The target was a bacterial vesicle transport v-SNARE N-terminal domain-containing protein, possibly represented here by just one domain.

Target sequence: MRTSGFTGIPGDNAMSIRTIAKDLYRLRREVEQLEKEIRTVPVEKQEEVKTRLRKQRAELERVQRMLDGAKEKPAYRIPR

Starting nanobody (VHH) sequence: QVKLQESGGGLVQPGGSLRLSCASSVPVSRILLMGWYRQAPGKQRELVAGIFSDGATNYADSVKGRFTISRDDAKNTVFLQMNSLTTEDTAVYYCNADVILGGGLYDYWGQGTQVTVSS

In silico complex, binder last:
């Protein structure tokens, strides 16, 4: 936001962090469910579940890195 | 890099036994699932037995009651005890580990060890 006052209204960076954190929570639950599932499926289905788990963990890792990057960088919303 | 080293393969007569070993270069606490696959000539690689980080196991129907997978955490080694072998068990056996690294899941394979069951 380009304003002279501090209003307490969430900026773009704050909204992005919440959105990323929400996606991260969803992905963690999906990974947890897949890790439980892989223990109970017949051996013939294990590779299918493993493939889904690998895909979801890659997405989890990617979203985690997006969150870490957003927290580390300064937000330059108002030029000085 | 994760490294897996298999041993214990060889030639055996029908009805015989072999014990395969797979030593891992990383602690078992990083390994979600270790297992043995096999591939006979002209066939797709198939999962034979698996053991999870919590000790749970599963087996292909064709080996239940004859094969036993086990793990020695102190040695970072997984074993496959193969009893009552038949010619249908002839294959290259591969050790596989699914390892959690940096949040992702990565699979690693050994070079394979030949098991031949023949009179």
């Amino acid at each position: 936001m380009r304003t002279s006052g501090f209003t307490g209204i969430p900026g773009d960076n704050a909204m992005s962090i919440r959105t990323i954190a929400k996606d991260l929570y969803r992905l963690r639950r999906e990974v947890e469910q897949l890790e439980k599932e892989i223990r109970t499926v017949p051996v013939e289905k294990q590779e299918e579940v493993k493939t889904r788990l690998r895909k979801q963990r890659a997405e989890l890792e990617r979203v985690q890195r997006m969150l870490d990057g957003a927290k580390e960088k300064p937000a330059y919303r108002i030029p000085r | 890099q994760v490294k897996l080293q298999e041993s214990g393969g060889g030639l055996v007569q029908p009805g015989g036994s072999l014990r395969l070993s797979c030593a891992s270069s990383v602690p078992v606490s990083r390994i979600l699932l270790m297992g043995w696959y096999r591939q006979a000539p002209g066939k797709q690689r198939e999962l034979v037995a698996g053991i999870f980080s919590d000790g749970a196991t599963n087996y292909a129907d064709s080996v239940k009651g004859r094969f036993t997978i086990s793990r020695d955490d102190a040695k970072n080694t997984v074993f496959l005890q193969m009893n009552s072998l038949t010619t249908e068990d002839t294959a290259v056996y591969y050790c596989n580990a699914d390892v959690i690294l940096g949040g992702g899941l990565y699979d690693y394979w050994g070079q394979g060890t030949q098991v031949t069951v023949s009179s």

The site ran along two target helices and the short loop joining them at V41 and P42. Residues are numbered sequentially along each chain, without an antibody numbering scheme. All structures and binding effects were predicted by computation, and none was measured.

In the starting model, binder CDR2 met the end of the first helix, with F52 against target I38 and R39, D54 in a salt bridge with target R39, and N58 beside target V43 and Q46. Binder Y37, N96 and D98 converged on target K50, and CDR3 continued along the second helix past target L53, R54, R57 and E61. Each candidate was made from the best design so far, the current lead, and compared with it. All changes were to the binder.

## Candidate 1

With L33->Y/N58->F/Y59->W, predicted affinity fell sharply, and the starting design remained the lead. No reliable pose emerged. Binder L33 in CDR1 had rested against target Q46 and K50, while N58 in CDR2 had hydrogen-bonded to target Q46 and Y59 had grazed target V43. Larger aromatic groups may have crowded this area, and phenylalanine could not replace the hydrogen bond, but the effects were not separable.

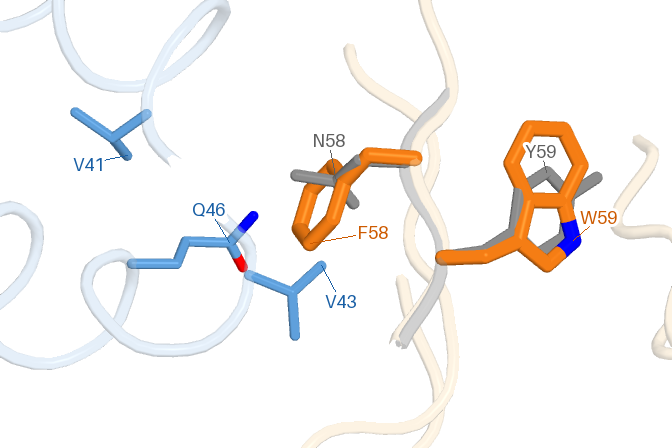
N58->F/Y59->W superimposed on the lead's pose near target V41, V43 and Q46, with old side chains in gray, new ones in orange and target residues in blue. The close-ups each come from a single predicted structure, whose polar contacts are dashed; a bond that most other predictions lack is treated as absent in the text.

## Candidate 2

D54->R, in CDR2, was predicted to be strongly deleterious and was discarded. The aspartate had lain against target R39 and formed a salt bridge with it. The variant could not be placed with confidence, plausibly because an attractive charge pair had become a repulsive one.

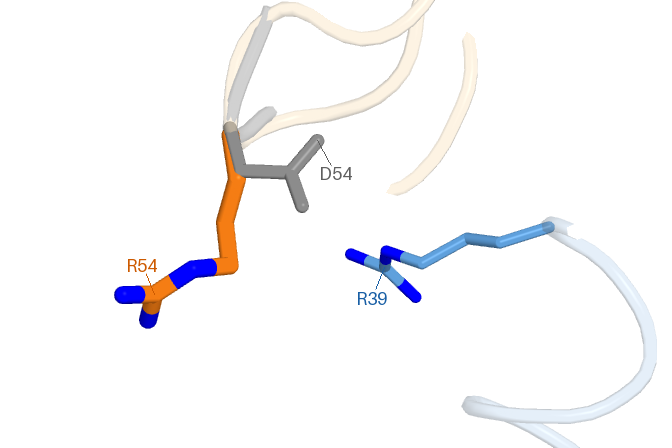
D54->R superimposed on the lead's pose beside target R39.

## Candidate 3

L32->K/F52->Y/S53->N lowered predicted affinity and was not kept. In CDR1, binder K32 gained a salt bridge with target E35, which leucine had only brushed, but also approached the like charge of target R57. In CDR2, Y52 preserved the packing against target I38 and R39, whereas N53 gave up serine's faint contact with that arginine. Elsewhere, binder L33 left target Q46 and binder D107 met target R54. The new salt bridge was evidently not enough to make the combination favorable.

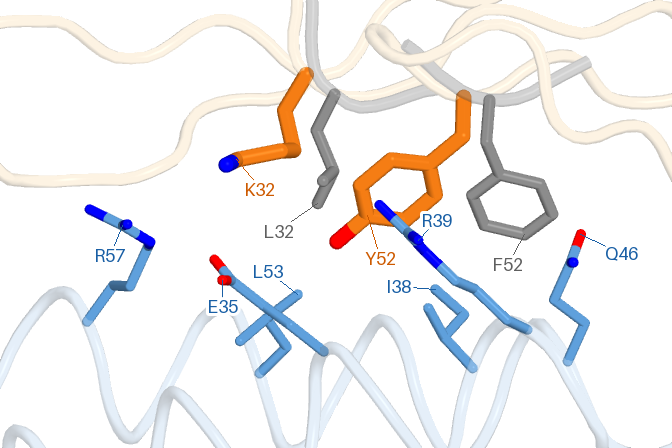
F52->Y/L32->K among target E35, I38, R39, L53 and R57.

## Candidate 4

Predicted affinity dropped steeply for D54->Y/N58->F/G104->Y, leaving the lead unchanged. The two CDR2 changes removed the groups that had bonded to target R39 and Q46, and the CDR3 change added a ring where glycine had skimmed target R57 and E61. Without a dependable pose, the loss of polar pairing was only a possible explanation.

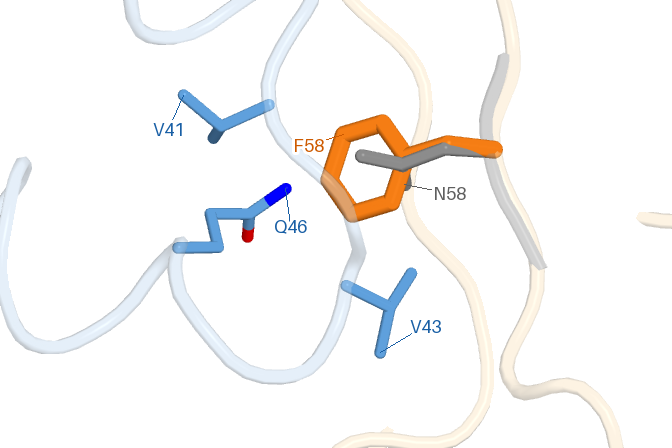
N58->F overlaid on the lead's pose near target V41, V43 and Q46.

## Candidate 5

The CDR3 change G103->S was predicted to be neutral and was not adopted. Serine retained glycine's backbone hydrogen bond to target R57 and added contact with target L60 and E61. There appeared to be room for a side chain here, but little reward for it.

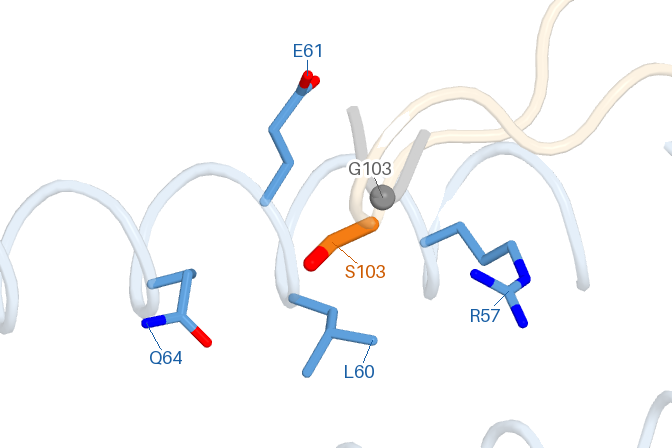
G103->S beside target R57, L60, E61 and Q64.

## Candidate 6

Y59->L raised predicted affinity and became the current lead. Like tyrosine, leucine made only glancing contact with target V43 from this CDR2 position. Its neighbor, binder N58, however, gained a hydrogen bond to the backbone of target V41. The benefit may therefore have been indirect, through better seating of CDR2 against the target loop.

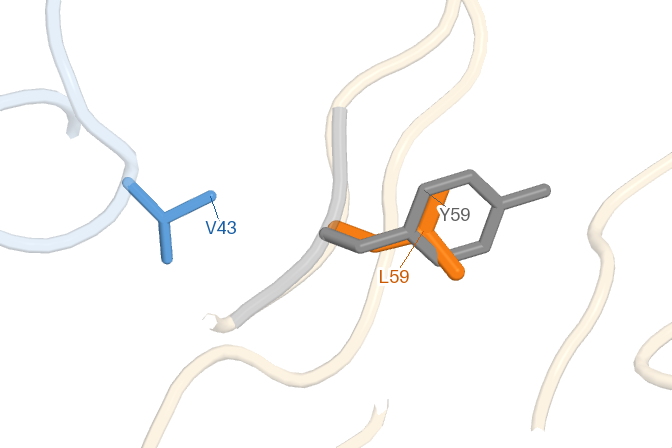
Y59->L near target V43.

## Candidate 7

N58->L/D98->Q/G104->W was predicted to be highly deleterious and was set aside. Leucine could not reproduce the side-chain hydrogen bonding of binder N58 at the target loop. In CDR3, glutamine lacked the charge with which D98 had paired with target K50 and R54, and tryptophan added bulk near target R57 and E61. Any of these could have contributed, as the modelled pose was too uncertain to interpret.

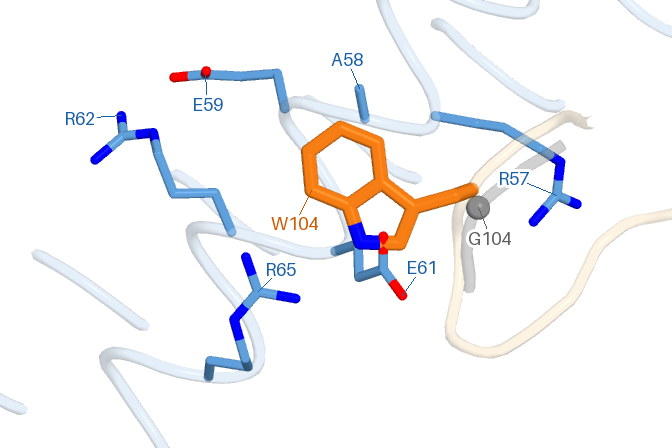
G104->W overlaid on the lead's pose near target R57, A58 and E61.

## Candidate 8

For L32->I/N58->F/L105->M, predicted affinity again fell heavily, and the lead stood. Binder L32 had been peripheral, but L105 in CDR3 had nestled against target L53, R54 and R57, and N58 had bonded to the target V41 backbone. No credible pose was obtained. Every candidate carrying F58 had behaved this way, which cast suspicion on it, although it was never tested alone.

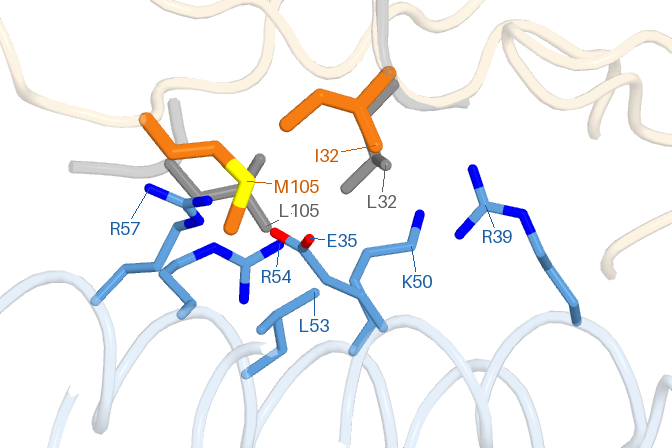
L105->M/L32->I superimposed on the lead's pose near target E35, R39, L53, R54 and R57.

## Candidate 9

L59->W/G102->N/L105->Q brought a large fall in predicted affinity and was dropped. Binder positions 59 and 102 remained marginal to target V43 and E61, respectively. Q105 kept leucine's contacts and added a hydrogen bond to target R57, but put a polar group against the hydrophobic target L53.

The surrounding network also shifted. Binder S53 and N58 lost their hydrogen bonds to target R39 and V41, and D98 lost its salt bridge to target K50. Binder D107 paired with target K50 and R54 but came close to the like-charged target E47. The new polar contacts apparently did not compensate.

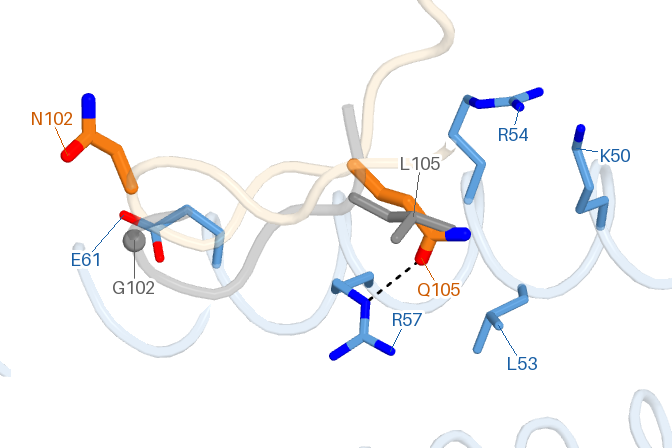
L105->Q/G102->N along target K50, L53, R54, R57 and E61.

## Candidate 10

R30->S/N58->R/G104->L was predicted to be beneficial, and all three changes passed into the new lead. Position 30 in CDR1 had no stable target contact before or after. Binder R58 hydrogen-bonded to the backbone of target I38 and V41 and to target Q46, while lying along target R39. Arginine plausibly suited this spot because the end of a helix exposes carbonyl oxygens to a long, positively charged donor.

Binder L104 settled against target A58 and E61, filling space that glycine had left open. These gains seemed to outweigh the lost contacts of binder S53, D98 and L105 with target R39, R54 and R57, respectively, though no single change could be credited.

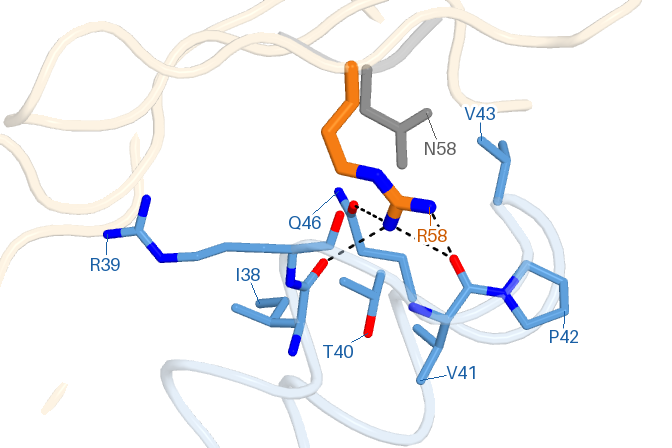
N58->R beside target I38, R39, V41, V43 and Q46.

## Candidate 11

R58->L sharply reduced predicted affinity, so arginine stayed. Leucine rested against target V43 and Q46 but could form none of arginine's side-chain hydrogen bonds. The pose shifted, and binder N96 lost its bond to target K50. Hydrophobic contact thus seemed a poor substitute for polar anchoring at the target loop.

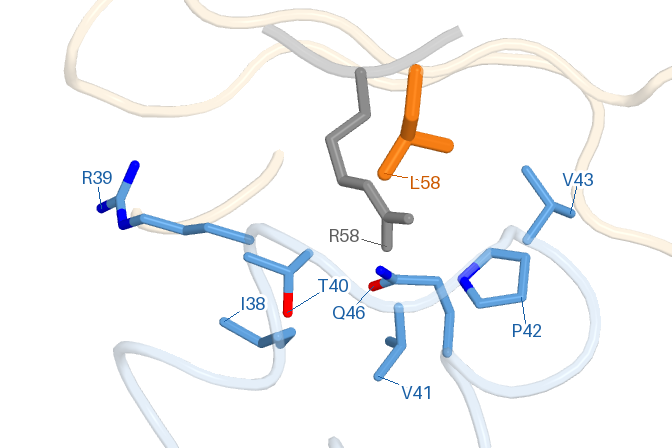
R58->L beside target I38, R39, V41, V43 and Q46.

## Candidate 12

Although chemically conservative, L105->V was predicted to be strongly deleterious and was not retained. Leucine had packed against target L53 and R54, whereas valine met target R54 and R57 and no longer reached the target leucine. Binder D98 and I100 also lost their packing against target K50 and R57, suggesting that the shorter, beta-branched residue disturbed the fit of CDR3.

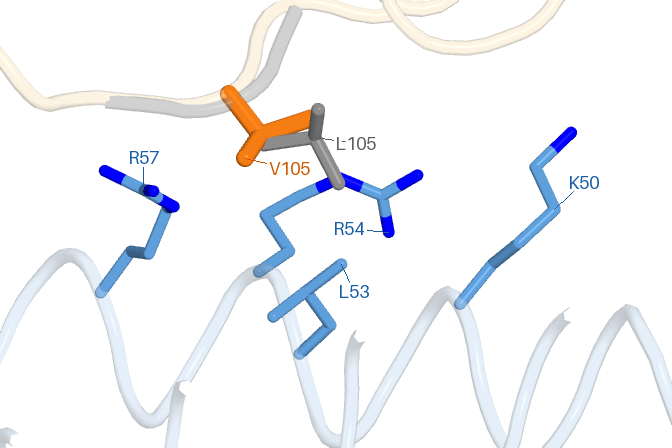
L105->V among target K50, L53, R54 and R57.

## Candidate 13

Predicted affinity declined steeply with D54->S/L59->G/L104->V, and the lead was unchanged. Serine removed the charge facing target R39, glycine probably made CDR2 more flexible, and valine shortened the side chain that had covered target A58 and E61. The pose was unresolved, as with every earlier replacement of binder D54, but the accompanying changes prevented a firm attribution.

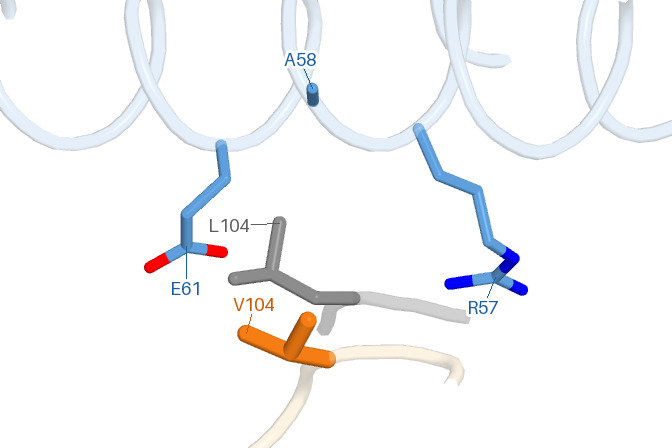
L104->V overlaid on the lead's pose near target R57, A58 and E61.

## Candidate 14

L105->G was predicted to be deleterious, and leucine was kept. Glycine gave up the packing against target L53 and only grazed target R54 and R57. Binder G103 lost its backbone bond to target R57, and binder D107 replaced D98 as the salt-bridge partner of target K50. The penalty was milder than with valine, so lost side-chain volume alone could not explain both results.

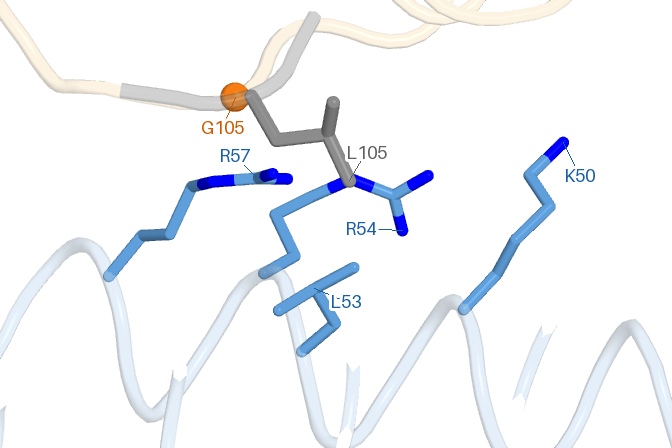
L105->G among target K50, L53, R54 and R57.

## Candidate 15

L33->S/G103->W/L104->W caused a large drop in predicted affinity and was rejected. Serine lost the light contact of binder L33 with target I38 and Q46. Binder W103 kept the backbone bond to target R57 and spread over target L60, E61 and Q64, while W104 met target A58 and E61 as leucine had. Binder R58 also gained contact with target T40. These mostly preserved or expanded contacts did not explain the decline.

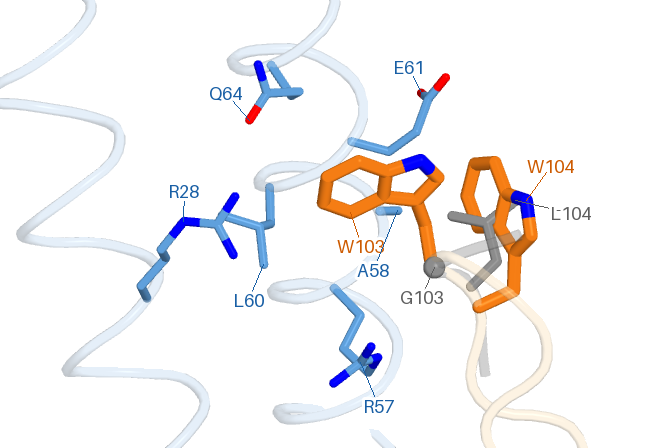
G103->W/L104->W near target R57, A58, L60, E61 and Q64.

## Candidate 16

G103->R left predicted affinity essentially unchanged, and the lead kept its glycine. The backbone bond to target R57 persisted, while the new side chain lay across target L60, E61 and Q64 and formed a salt bridge with the glutamate. As with serine, extra contact brought no clear gain, perhaps because exposed interactions barely repay the cost of displacing water and ordering a side chain.

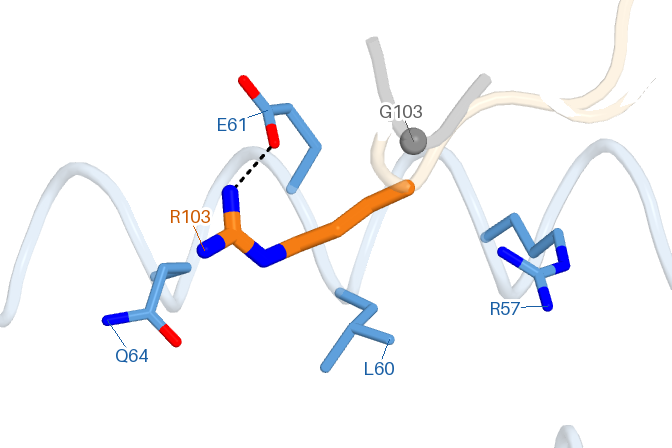
G103->R beside target R57, L60, E61 and Q64.

## Candidate 17

Predicted affinity rose with L32->F, which became the current lead. In the preceding lead, this CDR1 leucine had scarcely reached target L53. Phenylalanine packed against target E35, I38 and L53, spanning the two helices. Its larger ring probably covered hydrophobic surface that leucine had left exposed.

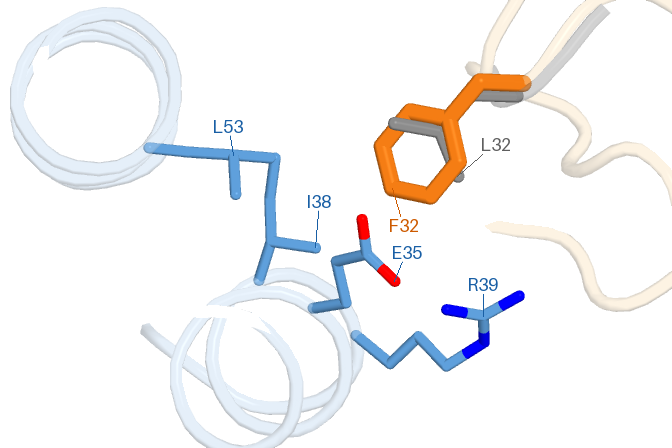
L32->F among target E35, I38, R39 and L53.

## Candidate 18

F32->L/D98->K/G103->P was predicted to be severely deleterious and was not carried forward. It removed the ring spanning the target helices, reversed the charge facing target K50, and constrained the CDR3 backbone where it had bonded to target R57. Each was a plausible liability, but no trustworthy pose was available to distinguish them.

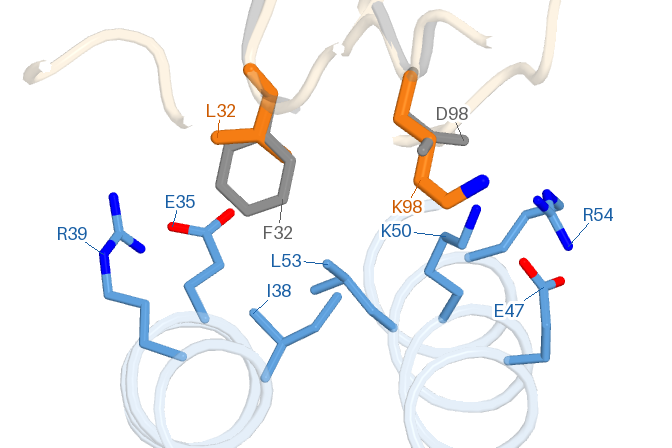
F32->L/D98->K superimposed on the lead's pose near target E35, I38, K50, L53 and R54.

## Candidate 19

With R58->A, predicted affinity fell sharply, and the lead was retained. Binder R58 had hydrogen-bonded to the backbone of target I38, R39 and V41 and to target Q46, whereas alanine merely brushed target V43 and Q46. Together with the leucine result, this suggested that the position depended on arginine's reach and hydrogen-bond donors.

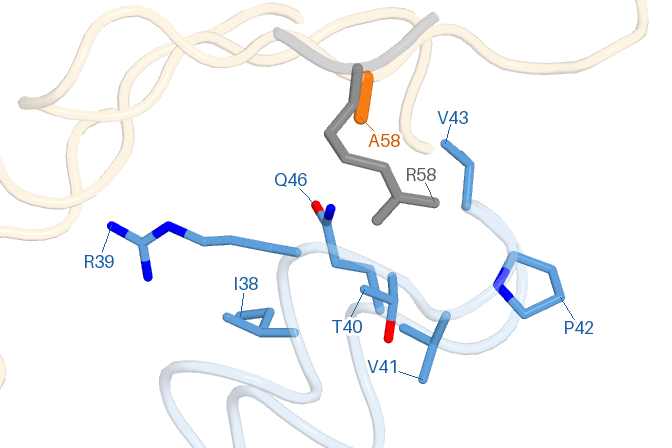
R58->A beside target I38, R39, V41, V43 and Q46.

## The final design and the target's preferences

Candidate 17 was the best design overall, carrying R30->S/L32->F/N58->R/Y59->L/G104->L. Its predicted affinity was far higher than that of the starting nanobody, and its interface was modelled with confidence.

Final sequence: QVKLQESGGGLVQPGGSLRLSCASSVPVSSIFLMGWYRQAPGKQRELVAGIFSDGATRLADSVKGRFTISRDDAKNTVFLQMNSLTTEDTAVYYCNADVILGGLLYDYWGQGTQVTVSS

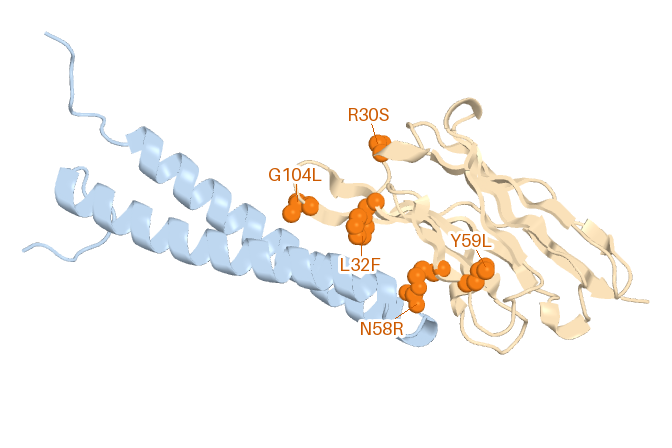
The final complex, with the target in pale blue, the binder in pale orange and side chains that differ from the start as orange spheres.

The predictions favored polar anchoring at the end of the first target helix, with binder R58 donating hydrogen bonds to the backbone and an acidic residue at binder position 54 facing target R39. On the second helix, target K50 was held by binder Y37, N96 and D98, although D98 was changed only in combinations and the other two were never varied.

Hydrophobic contacts were favored where the shape fitted: phenylalanine at binder position 32 against target I38 and L53, and leucine at 105 against target L53 and R54. Binder L104 on target A58 and E61 belonged to a beneficial combination but was not isolated, and leucine at 59 probably helped indirectly. Position 103 contributed a backbone bond to target R57 and accepted serine or arginine without predicted gain.

The predictions argued against nonpolar residues at binder position 58, a positive charge at 54 and shorter side chains at 105. Less directly, they also discouraged removing the negative charge at 98 or adding several bulky aromatic residues at once.